Interviewer: Which residue stands out at this site?

Designer: An arginine near the N-terminus of the target, a heavy metal resistance protein from Pseudomonadota. It offers a charged tip for pairing and a long stem for packing. All the structures and binding effects we discuss are computed, with none measured in a laboratory.

Interviewer: The target sequence is: MSVTRSIILTLVLSTLAAAMERRIDGLERDYAARRKVLEAEMRAANAELAQAIQEQHSYTPKVQAAIDRFHMAMGALQKESIQHVIAMRAVLTPQQAARFDDTVVKNLTEQAQ

The starting design, an 87-residue minibinder with three helices, is: SLLAFFEEAYAQYARDYARVMRRLNRRYAEVDRGGGIPSDDQRREISALEAEALTLHQRLVGFIGFVRFARETLRESPNPFLQSFLG

The two are predicted to dock like this:
């Protein structure tokens, strides 16, 4: 009884772990790919900004567009990164969730100098 | 840091999983000692422990993923928000 039931439980857990690991690997690859695209967009926006300033030497619509492009990419990066981390909150106990919230608040507010 | 939080949460789930598995194996042995046919009460308790073990195991797999995500991101990204948020 116990050996057979233990073997069955182990097989169920291994099967579920493998499926979950494949899904997690996909989500991590998708996030990493999105992060790299957004970071490249931020670099491109800053290059566009530098060029617009050099060409026109004033605050023009091209300068504004480059600044907006940068901020949209940065906002998307922050949103997607926070969304990814907050999804973990759903699997926490109430006590762990309170500690998670405190840690997030500390990390976000310690960026300020 | 959030990385340290994820690592600590993983360790806690690992301890809880080990405890549930010890209880479960004890209950299996009790059923075997009693002839190998569980009572209704034994069957319900064993099923509950198995469900708890499944939940904890799934959480462990999930937290390993987040630890790996946080470590890789902190290593590869120069972005100040990500360094402060995860580190």
């Amino acid at each position: 009884m116990s050996v057979t039931r233990s073997i069955i439980l182990t097989l169920v857990l291994s099967t579920l772990a493998a499926a979950m690991e494949r899904r997690i690997d996909g989500l991590e690859r998708d996030y990493a790919a999105r992060r790299k695209v957004l970071e490249a967009e931020m670099r491109a926006a800053n290059a566009e900004l530098a060029q617009a300033i050099q060409e026109q030497h004033s605050y023009t619509p091209k300068v504004q567009a480059a600044i907006d492009r940068f901020h949209m990419a940065m906002g998307a990066l922050q949103k997607e990164s926070i969304q990814h981390v907050i999804a973990m909150r759903a699997v926490l106990t109430p006590q762990q969730a309170a500690r998670f919230d405190d840690t997030v608040v500390k990390n976000l507010t310690e960026q300020a100098q | 840091s959030l990385l340290a939080f994820f690592e600590e949460a993983y360790a806690q789930y690992a301890r809880d999983y080990a405890r549930v598995m010890r209880r479960l194996n004890r209950r299996y042995a009790e059923v075997d000692r009693g002839g190998g046919i569980p009572s209704d009460d034994q069957r319900r308790e064993i099923s509950a422990l198995e469900a708890e073990a499944l939940t904890l195991h799934q959480r462990l797999v999930g937290f390993i993923g987040f630890v790996r995500f946080a470590r890789e991101t902190l290593r590869e990204s120069p972005n100040p928000f990500l360094q402060s948020f995860l580190g």

That arginine is target Arg5. Each round edits the best design so far, the parent sequence. What does I64R do?

Designer: It is predicted to stabilize the complex. Ile64, in the binder's second helix, has no lasting target contact, whereas arginine forms a salt bridge with target Glu21. That charge pair probably explains the gain, and I64R is carried forward.

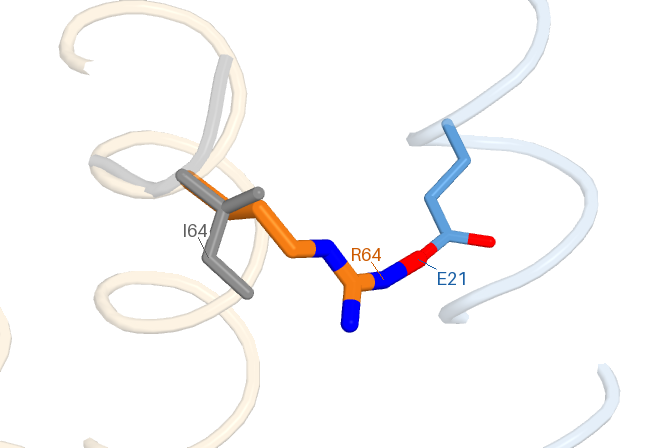
I64R beside target Glu21, with the old side chain gray, the new one orange and target residues blue. Here and below, any dashes link polar atoms that lie close in one sampled model; the text goes by what most predictions agree on, which may be fewer bonds.

Interviewer: What about T73V/S77E/P78R?

Designer: It scores far below the parent sequence. Beforehand, binder Ser77 rests against target Arg35 and hydrogen-bonds to Glu39, binder Thr73 grazes the target, and Pro78 has no steady partner. The variant cannot be placed reliably, so no single edit can be blamed.

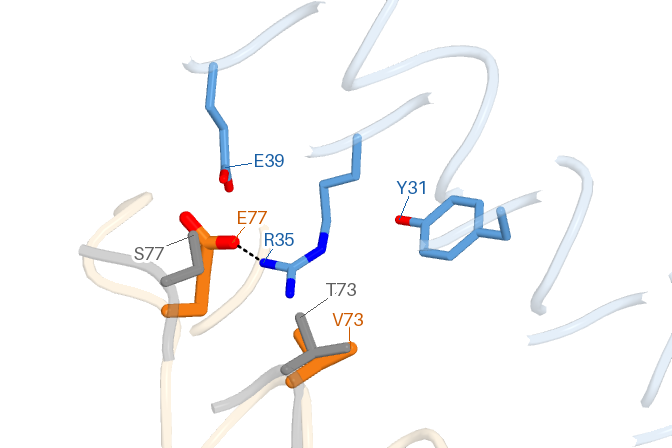
S77E and T73V with target Tyr31, Arg35 and Glu39.

Interviewer: And Y28L/F81W/S84Q?

Designer: The modelled interaction is essentially unchanged. In the binder's third helix, Trp81 adds contacts with target Met74, Ser81 and Leu108, and Gln84 hydrogen-bonds to the backbone of target Asn107. However, leucine loses most of binder Tyr28's packing on target Ser2, Arg5 and Ser6. Gains and losses may cancel, and the parent sequence stays.

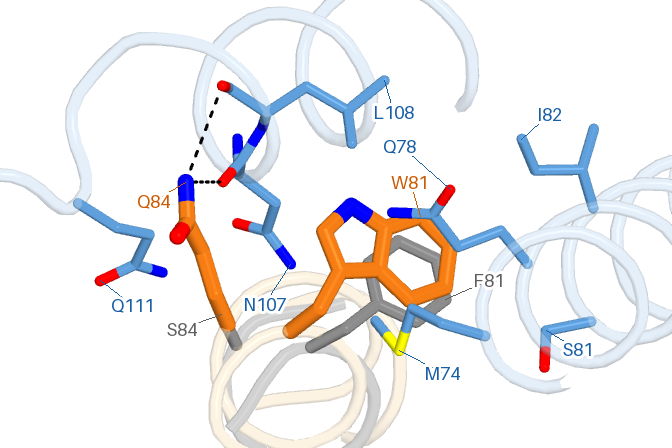
F81W and S84Q with target residues including Met74, Ser81, Asn107 and Leu108.

Interviewer: How does L54I fare?

Designer: It gives a better predicted binder. Leu54, in the binder's second helix, lies against target Leu13, while isoleucine also reaches Leu9 and Val12. Branching nearer the backbone seems to suit this hydrophobic patch, and the edit is kept.

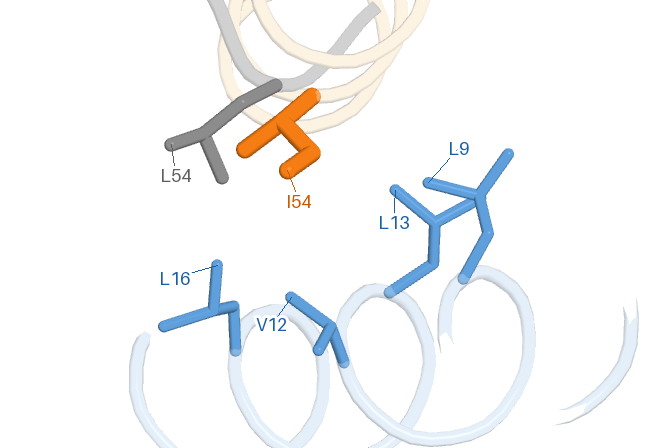
L54I with target Leu9, Val12, Leu13 and Leu16.

Interviewer: What happens with E76F?

Designer: The modelled interaction gets much weaker. Binder Glu76 forms a salt bridge with target Arg35, while phenylalanine makes only a backbone hydrogen bond to it. Neighboring binder Ser77 also loses its bond to target Glu39. A hydrophobic ring may fit poorly among these charges.

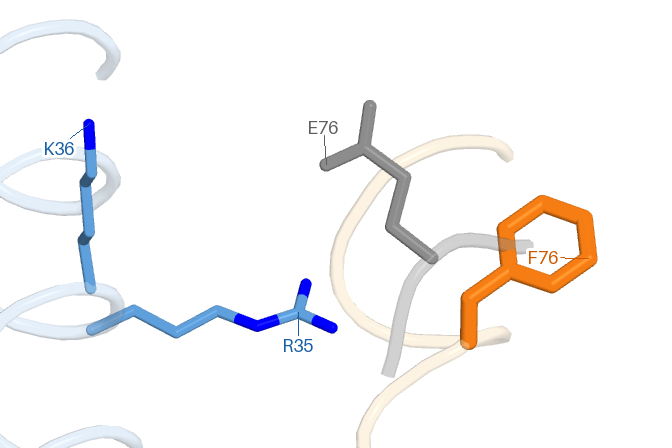
E76F with target Arg35 and Lys36.

Interviewer: And F85Y, in the third helix?

Designer: It scores below the parent sequence. Both rings sit against target Ile82, Val85 and Leu108, and the backbone hydrogen bond to Asn107 persists. The added hydroxyl may be unwelcome in such nonpolar surroundings, and binder Phe69 also loses contact with target Val85.

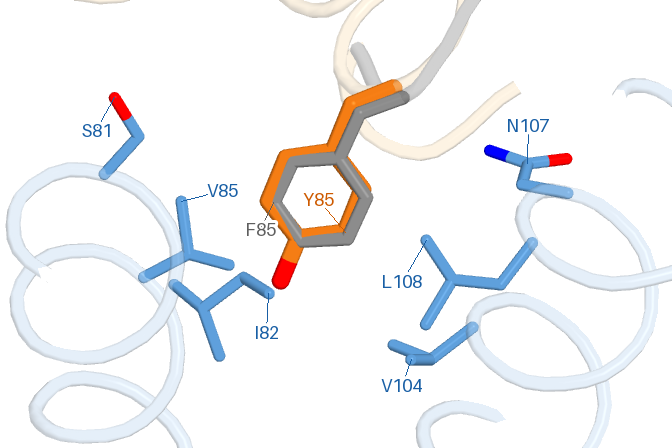
F85Y with target residues including Ile82, Val85, Asn107 and Leu108.

Interviewer: What does E76R do?

Designer: It scores about level with the parent sequence, which is retained. The salt bridge disappears, and the new arginine only brushes target Arg35. That bridge therefore looks dispensable, suggesting that phenylalanine's penalty comes from its shape or hydrophobicity.

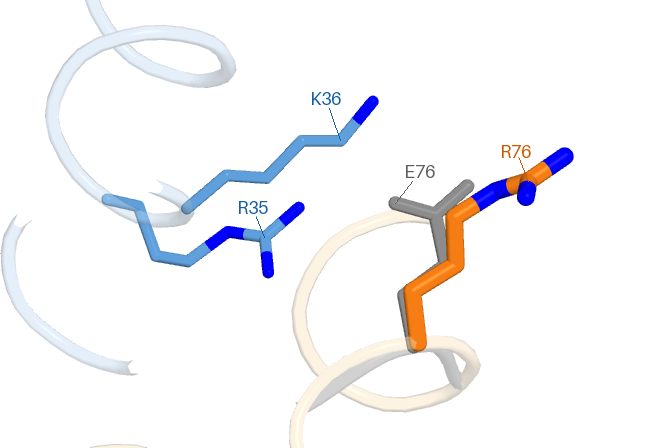
E76R with target Arg35 and Lys36.

Interviewer: How about Y28D, in the first helix?

Designer: It is predicted to destabilize the complex severely. Aspartate keeps contact with target Arg5 and adds a salt bridge to it, but gives up tyrosine's packing on Ser2 and Ser6. A charge pair apparently cannot replace the ring's broad surface.

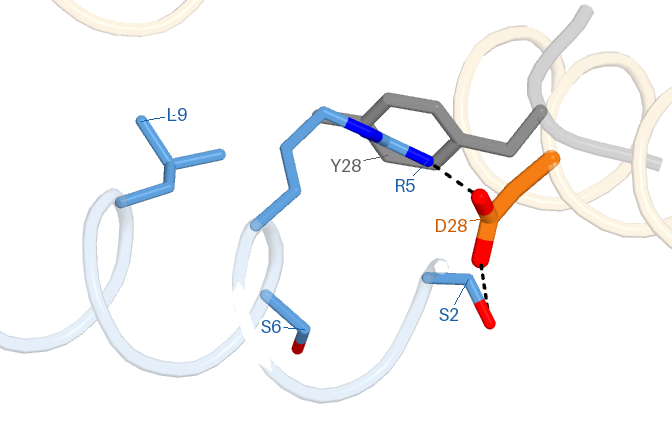
Y28D with target Ser2, Arg5, Ser6 and Leu9.

Interviewer: And G87N, at the binder's C-terminus?

Designer: That is a poorer predicted binder. Glycine has no steady target contact, and asparagine only skims target Asn107. The contacts don't explain the drop.

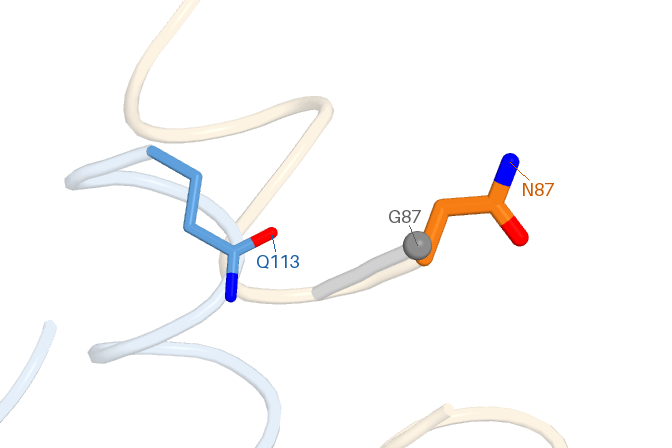
G87N with target Gln113.

Interviewer: What comes of E50D?

Designer: It scores far below the parent sequence. Glu50, in the binder's second helix, forms a salt bridge with target Arg5, whereas aspartate merely grazes target Leu9. The charge is the same, but a side chain one carbon shorter probably cannot reach its partner.

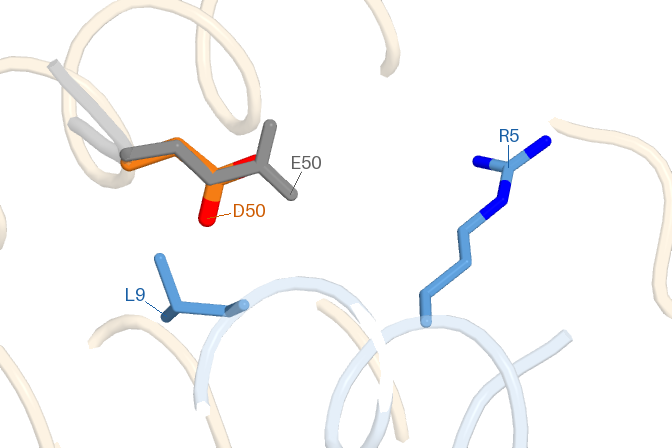
E50D with target Arg5 and Leu9.

Interviewer: And S77H, in the loop after the second helix?

Designer: The modelled interaction gets weaker. Serine's hydrogen bond to target Glu39 gives way to a faint contact with Arg35, and binder Leu82 loses its packing on target Leu77. The loop seems better served by a small hydrogen-bonding side chain.

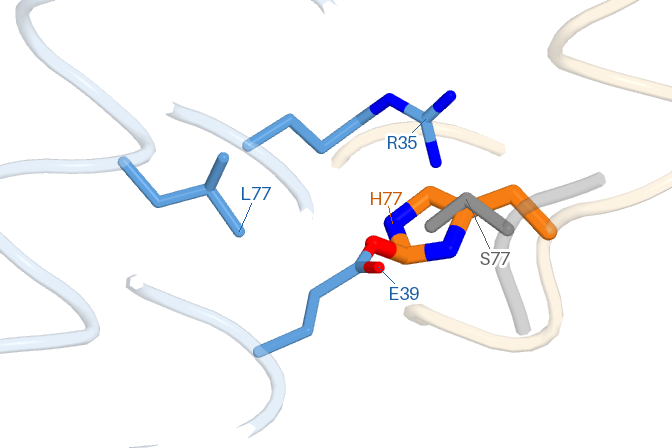
S77H with target Arg35, Glu39 and Leu77.

Interviewer: How does Y28Q compare?

Designer: It is a much poorer predicted binder. Glutamine hardly meets target Ser2 and Arg5, where tyrosine lies against both and Ser6 too. As with aspartate, the likely cost is the lost ring packing.

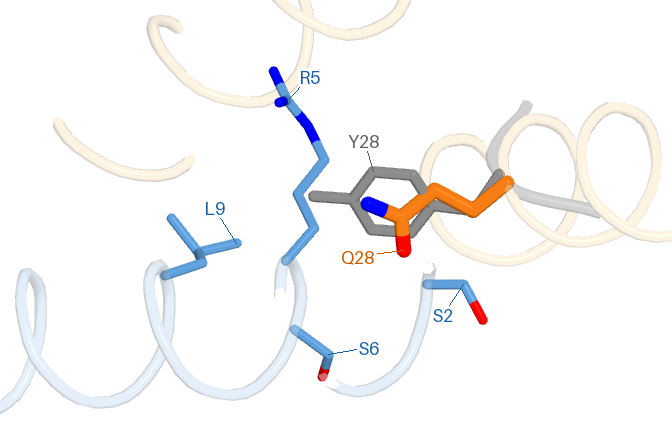
Y28Q with target Ser2, Arg5, Ser6 and Leu9.

Interviewer: What about V61M?

Designer: It is predicted to destabilize the complex. Val61, in the binder's second helix, nestles against target Ala17, Met20 and Glu21, and methionine loses the Glu21 contact. Although binder Arg68 gains a salt bridge to that glutamate, compact valine may fit better than a long, flexible chain.

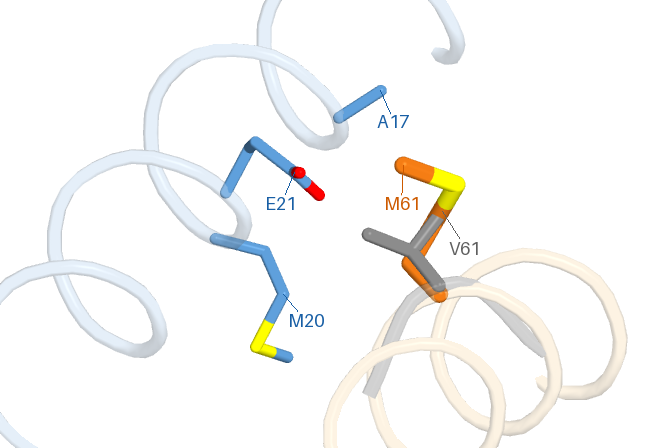
V61M with target Ala17, Met20 and Glu21.

Interviewer: And Y13W/I54W/E76K together?

Designer: The modelled interaction gets far weaker. Binder Trp13 loses tyrosine's hydrogen bond to target Gln96 while spreading onto Val91 and Leu92. Binder Trp54 trades target Leu9 for Leu16, and binder Lys76 loses the bridge to target Arg35. Binder Tyr28 also slips off target Arg5. The added bulk may disturb the fit, but the edits' effects cannot be separated.

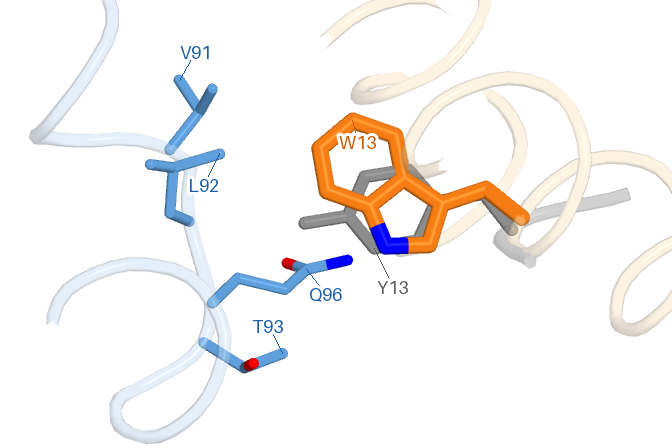
Y13W with target Val91, Leu92, Thr93 and Gln96.

Interviewer: What does Y13T do?

Designer: It scores above the parent sequence and is carried forward. Tyr13, in the binder's first helix, leans on target Gln96 and hydrogen-bonds to it, while threonine scarcely reaches it. Elsewhere, binder Phe6 gains contact with target Leu92, and binder Phe66 with target Val85. A smaller residue may let its neighbors settle, though its own contacts don't explain the gain.

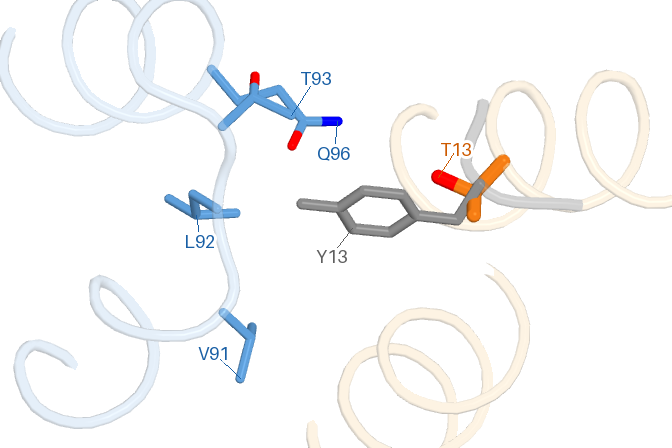
Y13T with target Val91, Leu92, Thr93 and Gln96.

Interviewer: How about R43E/F63L/F66A, all in the second helix?

Designer: The modelled interaction gets stronger, and all three edits join the parent sequence. Binder Arg43 has no steady partner, but glutamate forms a salt bridge with target Arg5. Binder Leu63 keeps target Val91 and loses Leu92, while binder Ala66 keeps target Met88 and loses Val85. Binder Phe69 now reaches target Met88, and binder Thr13 hydrogen-bonds to target Gln96. The new charge pair plausibly helps, but no variant isolates it.

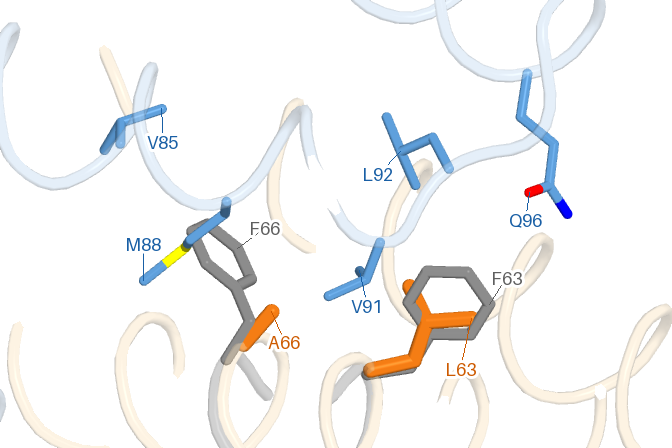
F63L and F66A with target Val85, Met88, Val91, Leu92 and Gln96.

Interviewer: And A9K/I54V/F85Y?

Designer: It scores far below the parent sequence. Binder Lys9 grazes target Arg99, where alanine grazes Gln96. Binder Val54 retains target Leu13 but loses Leu9 and Val12. Binder Tyr85 adds target Ser81 but loses the backbone bond to Asn107. F85Y is unfavorable alone and probably contributes, as may the reduced packing of Val54.

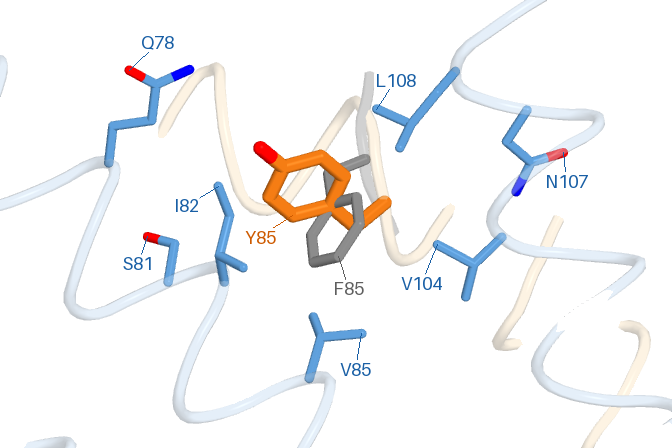
F85Y with target residues including Ser81, Ile82, Val85, Asn107 and Leu108.

Interviewer: Which design ranks highest overall?

Designer: The one carrying Y13T/R43E/L54I/F63L/I64R/F66A, a far better predicted binder than the start, with a confidently modelled interface. Its sequence is: SLLAFFEEAYAQTARDYARVMRRLNRRYAEVDRGGGIPSDDQEREISALEAEAITLHQRLVGLRGAVRFARETLRESPNPFLQSFLG

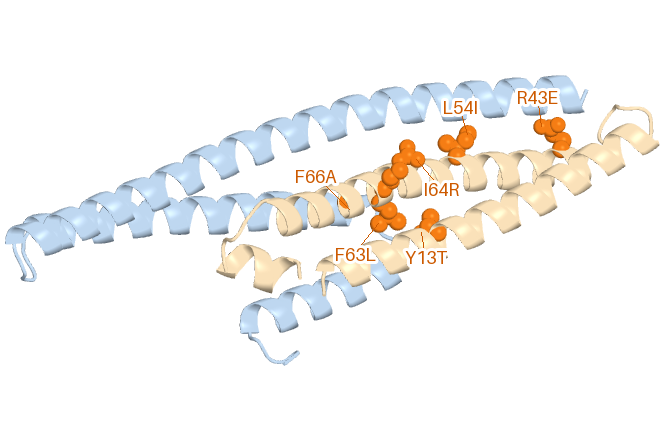
The whole final complex, with the target pale blue, the binder pale orange and side chains that differ from the start as orange spheres.

Interviewer: So what does this target want from a binder?

Designer: Around target Arg5, the predictions favor the ring of binder Tyr28 and the reach of Glu50. Along the same target helix, they favor branched hydrophobic residues, binder Ile54 and Val61, with binder Arg64 opposite target Glu21. Binder Phe5, Phe6, Phe69 and Phe85 cover the target's other hydrophobic surfaces, though of these only Phe85 is varied here.

Small polar side chains are favored at binder positions 13 and 77, while position 76 accepts glutamate or arginine. Binder Glu43, Leu63 and Ala66 are supported only as a set. The predictions argue against aspartate or glutamine at binder position 28, a shorter acid at 50, methionine at 61, phenylalanine at 76, histidine at 77, tyrosine at 85 and asparagine at 87.